The target is an HTH HARE-type domain-containing protein from Bacillota.

Target sequence: MITQCEAIIEAFKELGGVQTHQEIANWVNKKYGPKWKDFSTPLADMVPVAKGGNKSSTVPDYFRVLERVERGKYRLLNDDI

Starting nanobody, numbered sequentially along the chain: EVQLVESGGGVVQPGRSLRLSCAASGFTISDHIMHWVRQAPGKGLEWIGWILSESLTKYNPSLKSLVTISRDDSTNTLYLQMNSLRAEDTAIYYCARVDGDNPNGELAYWGKGTLVTVSS

Computed backbone of the complex, before any changes:
């Protein structure tokens, strides 16, 4: 069974660009069904702590791969540059 | 059930390259994020990186220039390419996957590991 973090990463990869929690939820719910109710908290938690992510979240560092572009808007963090 | 089997380890000289393999069974590797992790003697686990697809990988910043993760979906096999090996790269190397029943997103399925010894 896939985790919510993995499903979110897959959604960002497939959708590309900047996304809101609603856009990510729509994609994930279409592919995996309505398994998760909250997408806003996980997106915020998947930002590295050094970039403002929630320090007390249990999301592992290896899944903290998003950056906040604006309030409520995220994209995959590009580490290659 | 879910099984991961690493291979390709051994004794190599410093400066050489090595490719490790992880044969997966009981699941399709392209349906999951797959990880490589290592543990040097007397040290804790060090996360190397993960792969979702050939166009989406994430690496430990300290290892990024030394390693490449890839996979072959037709053989259900994960790979770790390591270059310019040094003595500090001596470790047991594991492939791993999270389990969706683990609410913390922690790695739950592990192989037995394959030992890489970098020695002159």

The structures and binding effects described here are a prediction model's presumably reasonable guesses, and none is measured.

Step 1 combines I33R in CDR1, W50Y in CDR2 and N104D in CDR3, and is expected to reduce affinity sharply. In the parent, the best design so far, I33 rests against target E6, I9 and F63. Binder W50 covers target I9, Y62 and V65 and hydrogen-bonds to the Y62 backbone, while N104 hydrogen-bonds to target T58. The variant cannot be placed reliably on the target. A charge and a smaller ring may both suit this largely hydrophobic patch poorly, but the three effects cannot be separated.

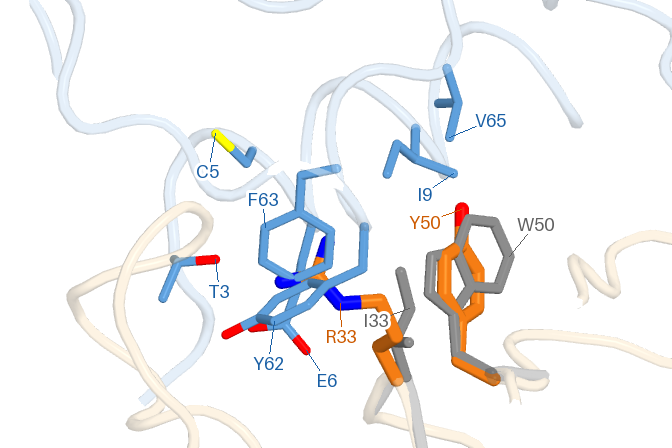
W50Y and I33R laid onto the parent's pose near target E6, I9, Y62, F63 and V65, with old side chains gray, new ones orange and target residues blue. These views use one predicted model apiece and draw its polar contacts as dashes; the discussion ignores those that don't recur across predictions.

Step 2, with S55T and L56I in CDR2 and V98Y in CDR3, underperforms badly in silico. The parent's S55 only grazes target K13, its L56 lies against target K13 and L76, and its V98 meets target T3, E6 and F63. No dependable pose emerges for the variant. Tyrosine may be too large for the valine's space, though the CDR2 substitutions could also be responsible.

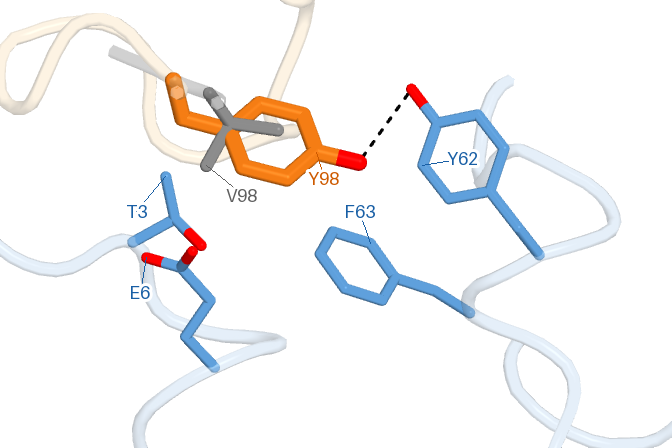
V98Y with target T3, E6, Y62 and F63.

Step 3 makes L56T alone, which is expected to hurt greatly. Threonine stays against target K13 and adds a hydrogen bond to it, but no longer reaches target L76. Nearby, binder W50 trades target V65 for I81, and binder L52 loses target K13. The new polar contact appears to be a poor exchange for leucine's nonpolar reach and the packing around it.

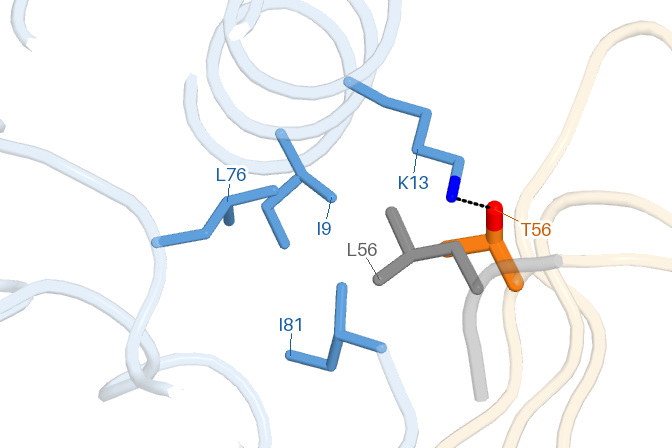
L56T with target I9, K13, L76 and I81.

In step 4, L52I in CDR2 falls far below the parent in silico. Leucine here touches I9, E10 and K13 along a target helix, whereas the isoleucine variant has no trustworthy placement. The two side chains match in size and are both hydrophobic, so shape is the likely issue: branching next to the backbone may not fit this site.

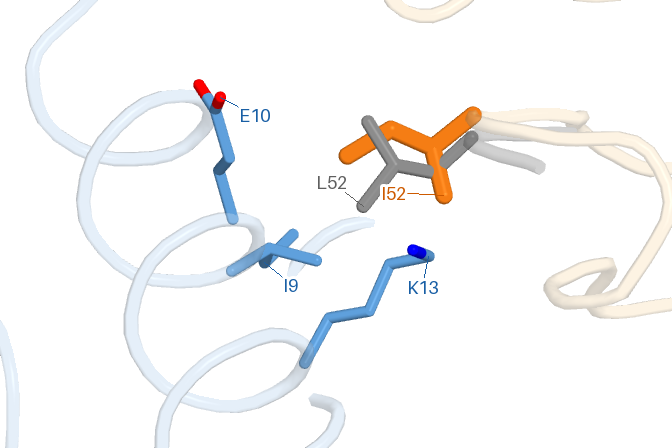
L52I with target I9, E10 and K13.

Step 5 introduces L107N in CDR3, and a large loss of affinity is expected. In the parent, L107 hydrogen-bonds to target Y62 through its backbone. Asparagine could in principle do the same, and the variant's pose is too uncertain to inspect, so the contacts do not explain the loss. The leucine side chain may help hold the loop in shape.

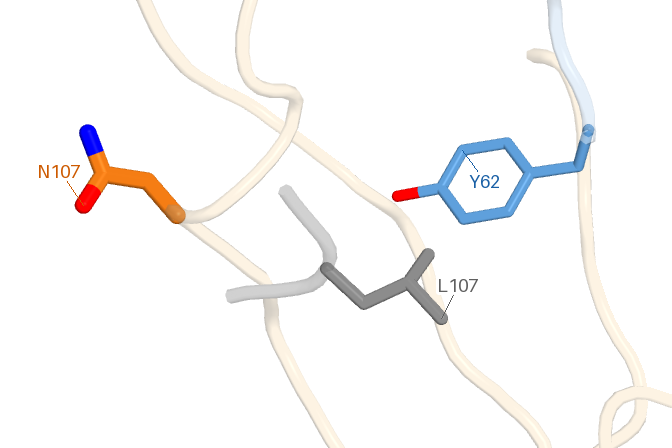
L107N laid onto the parent's pose, with target Y62.

Step 6, N104I in CDR3, is expected to reduce affinity. Isoleucine still touches target T58, but the hydrogen bond that asparagine makes to it is gone. Threonine carries a hydroxyl, and a neighbor capable of hydrogen bonding plausibly suits it better than a pure hydrocarbon does.

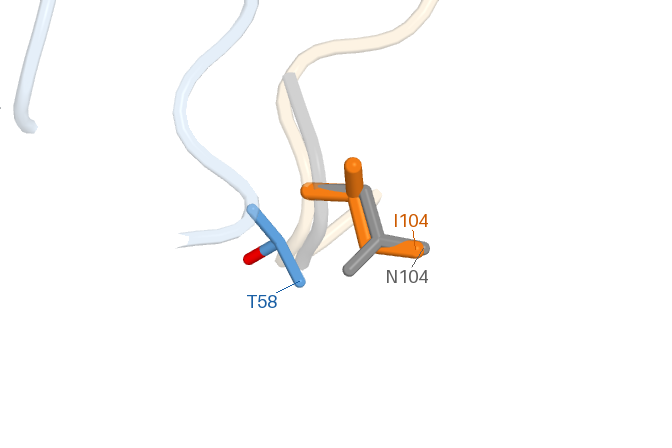
N104I with target T58.

Step 7 brings together S53G and K58F in CDR2 and N104H in CDR3, and is expected to enhance affinity. Binder K58 touches target V65 and forms a salt bridge with target D79. Phenylalanine gives up that bridge and spreads across target V65, L76, L77 and D79. Binder H104 leans on target T58 without the earlier hydrogen bond, and G53, like the serine before it, only brushes target K13. The wider hydrophobic coverage by F58 is an attractive explanation, but none of the three is tested alone. All three pass into the new parent.

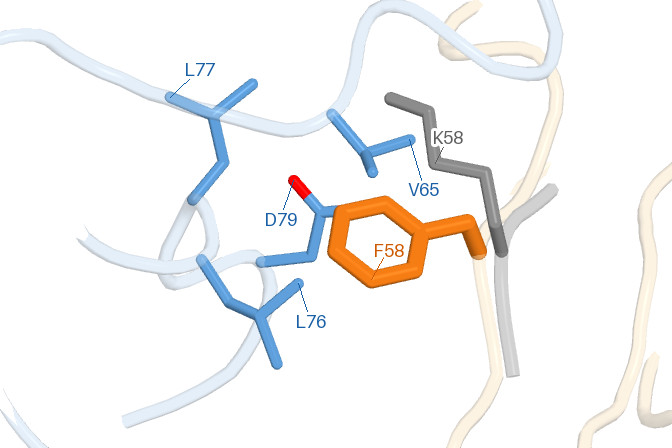
K58F with target V65, L76, L77 and D79.

With A108G in CDR3, step 8 outperforms that parent in silico. Neither alanine nor glycine makes a lasting contact with the target, so the interface offers no direct explanation. Glycine's backbone freedom may let the loop settle more comfortably. The substitution is carried forward.

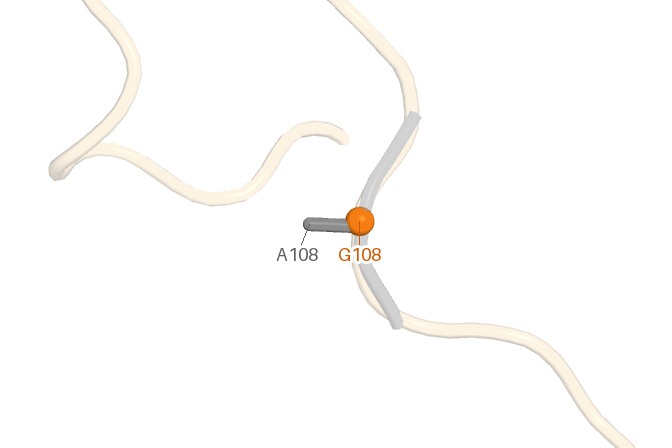
A108G, with no target residue close enough to be drawn.

Step 9 applies W50I and F58L in CDR2 with V98N in CDR3, a set expected to hurt severely. In the current parent, W50 lies over target I9, Y62 and V65, F58 over target V65 and L77, and V98 against target E6 and F63. The variant finds no convincing position. Two broad rings shrink and a nonpolar side chain turns polar, which together probably strip away much of the hydrophobic fit.

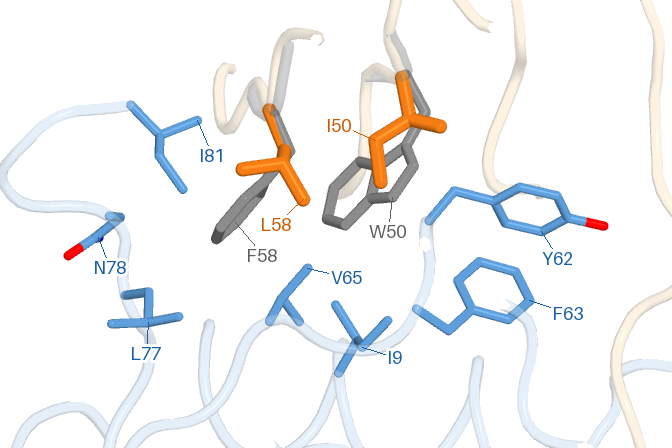
F58L and W50I laid onto the parent's pose, near target I9, Y62, F63, V65 and L77.

Step 10 is H35S in CDR1, and predicted affinity drops steeply. The histidine sits against the aromatic pair Y62 and F63 of the target. With serine, the complex is no longer modelled with confidence. Such a short side chain presumably cannot reach those rings and leaves a gap in the interface.

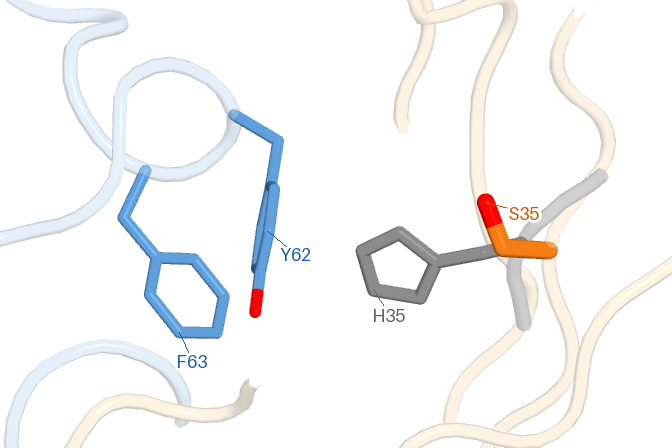
H35S with target Y62 and F63.

Step 11 is H32R, also in CDR1, and is expected to help. Histidine here has no consistent contact with the target, while arginine forms a salt bridge with target E6. Its length and dependable positive charge seem to bring this acidic helix residue within reach, from a position with no steady contact to sacrifice. R32 joins the parent.

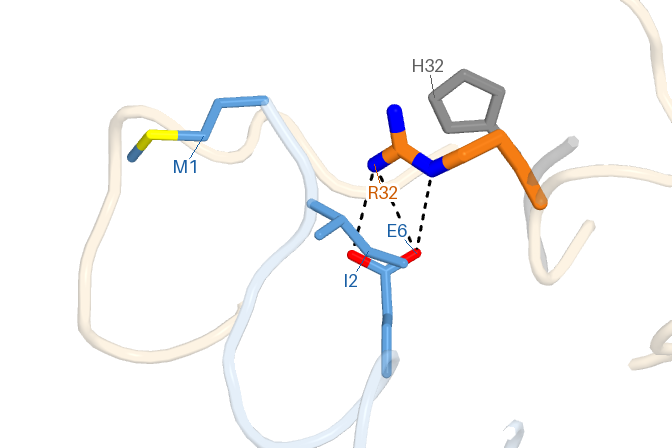
H32R with target M1, I2 and E6.

In step 12, I33D and H35M in CDR1, together with F58N in CDR2, underperform by a wide margin in silico. The parent's I33 contacts target E6, I9 and F63, its H35 meets target Y62 and F63, and its F58 spans target V65, L76, L77 and D79. The variant's own contacts are too uncertain to read. Aspartate could be repelled by target E6, and asparagine offers little to a hydrophobic surface, but the share of each substitution is unknown.

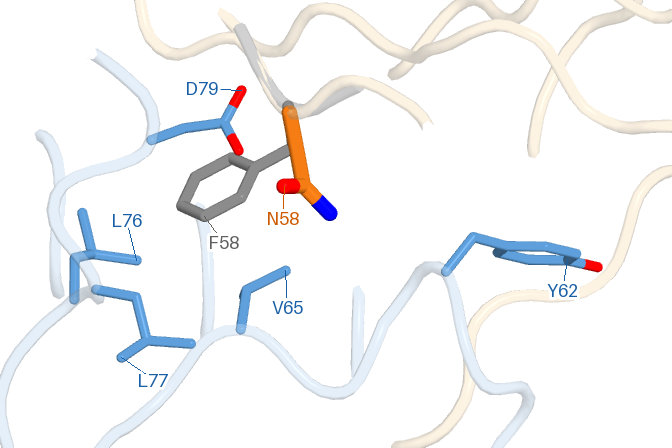
F58N laid onto the parent's pose, with target Y62, V65, L76, L77 and D79.

Step 13 combines I33H and H35Y in CDR1 with W50D in CDR2, and is expected to reduce affinity drastically. Between them, the three original residues cover target I9, Y62 and F63, with E6 and V65 alongside. No reliable complex is predicted once they are replaced. Exchanging the large indole for a small carboxylate is a plausible cause, as is crowding from the new rings at binder positions 33 and 35.

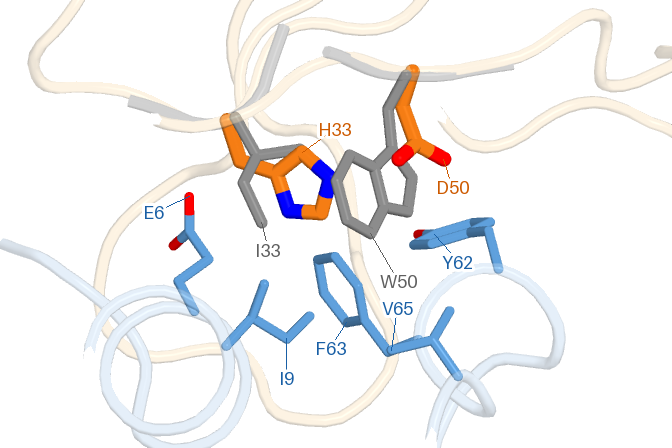
I33H and W50D laid onto the parent's pose, with target E6, I9, Y62, F63 and V65.

Step 14 tests L56Y in CDR2, which strongly underperforms in silico. Tyrosine touches target K13 and L76 just as leucine does, and the backbone of binder I33 even picks up a hydrogen bond to target E6. These contacts do not account for the result. The larger, rigid ring may fit less well while reaching the same neighbors.

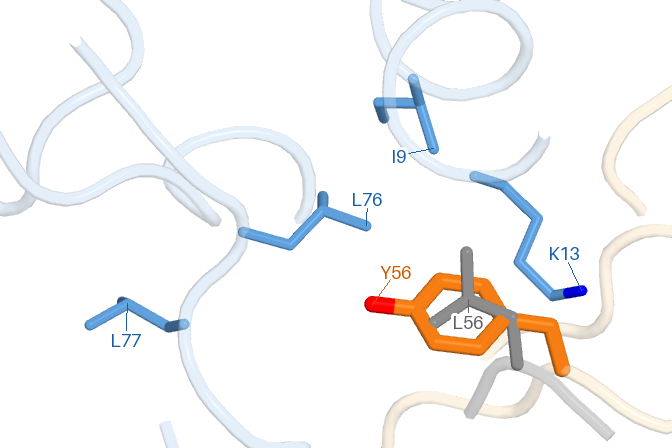
L56Y with target I9, K13, L76 and L77.

R32W in CDR1, at step 15, is expected to hurt. Tryptophan settles against target M1 and I2, but the salt bridge to target E6 disappears, as does the backbone hydrogen bond between binder G100 and target M1. Taken with step 11, this suggests that the position benefits from pairing a charge with E6, and that added nonpolar contact is no substitute.

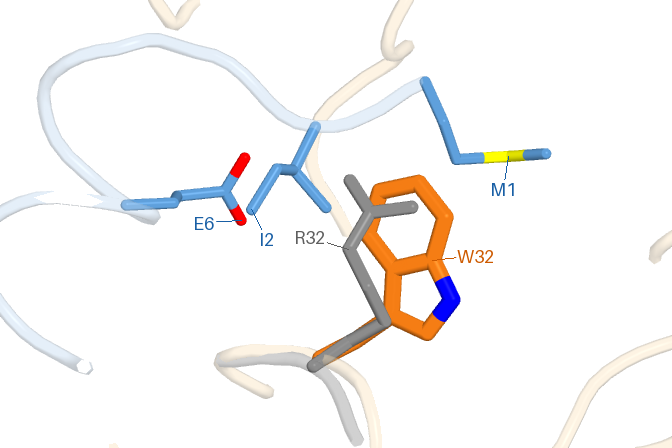
R32W with target M1, I2 and E6.

Step 16 places N102W in CDR3 and is expected to lower affinity. Asparagine hardly reaches target T3, whereas tryptophan lies against target W36, and the loop's contacts shift with it. Binder P103 gains backbone hydrogen bonds with target Q4 and C5, and binder H104 also meets that cysteine. In exchange, the binder loses the hydrogen bonds from G100 to target M1 and from G105 to target Y62, along with the contact between its H35 and target F63. The new arrangement apparently costs more than it returns.

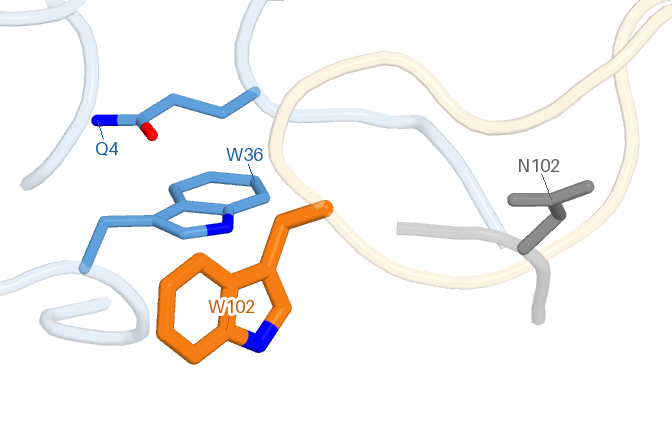
N102W with target Q4 and W36, the parent laid onto the variant's pose.

Step 17, L56V in CDR2, underperforms the parent in silico. Valine keeps the contact with target K13 but loses target L76, as threonine does in step 3. Since valine is fully nonpolar, hydrophobicity alone seems insufficient. With the tyrosine result, this points to a need for leucine's particular length and shape.

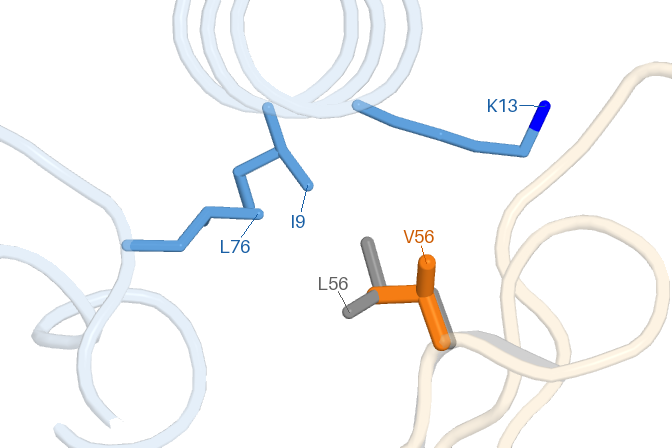
L56V with target I9, K13 and L76.

Step 18 makes L52K in CDR2, and the expected effect is reduced affinity. Of leucine's partners on the target, I9, E10 and K13, lysine retains only E10 and forms no salt bridge with it. Elsewhere, binder I33 gains a backbone hydrogen bond to target E6 and binder L107 comes to rest on target Y62, without making up the difference. Lost packing along the helix is the likely cost, perhaps compounded by a positive charge near target K13.

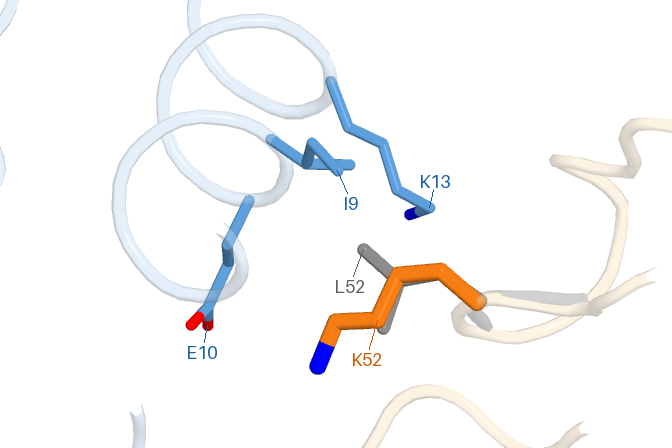
L52K with target I9, E10 and K13.

The best design overall is the one from step 11, carrying H32R, S53G, K58F, N104H and A108G. It far outperforms the starting nanobody in silico, and its interface is predicted with confidence.

Final sequence: EVQLVESGGGVVQPGRSLRLSCAASGFTISDRIMHWVRQAPGKGLEWIGWILGESLTFYNPSLKSLVTISRDDSTNTLYLQMNSLRAEDTAIYYCARVDGDNPHGELGYWGKGTLVTVSS

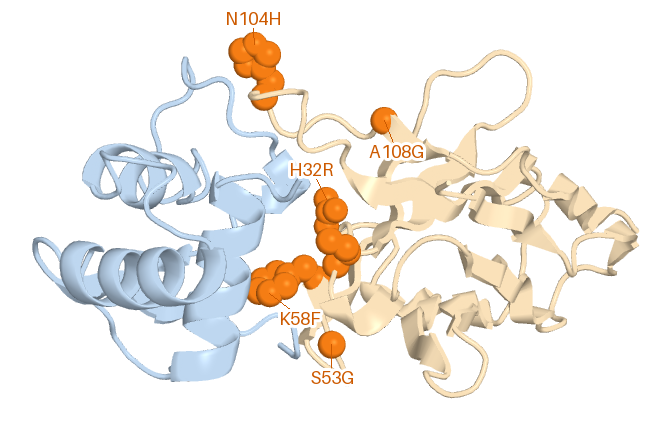
The whole final complex, with the target pale blue, the binder pale orange and the side chains that differ from the start as orange spheres.

The predictions favor a binder that covers the target's hydrophobic patch of I9, Y62, F63 and V65 with closely fitting side chains. Here that means aliphatic I33 and V98 and the rings of H35, W50 and framework W47. Of these, only H35 is tested alone and W47 is never varied, while the case for the others rests on their contacts and on combined substitutions. Beside that patch, leucine is preferred at binder position 52, along target I9, E10 and K13, and at position 56, where it spans target K13 and L76.

Around this core, the predictions favor a long, positive side chain at binder position 32 to pair with target E6. They also support phenylalanine at binder position 58, over target V65, L76 and L77, although its gain comes jointly with G53 and H104. Position 104 appears to suit a residue able to hydrogen-bond with target T58, as histidine does in the final model. Elsewhere in CDR3, glycine is preferred to alanine at 108 and leucine to asparagine at 107, and the backbone hydrogen bonds from G100 to target M1 and from G105 to target Y62 look worth preserving.

The predictions argue against shrinking binder H35 to serine, replacing either CDR2 leucine even with a close relative, and making sets of substitutions that bring charge into the hydrophobic core or remove its rings. They also disfavor large aromatics at binder positions 32, 56 and 102, where a ring can keep or add target contacts and still lower the expected affinity.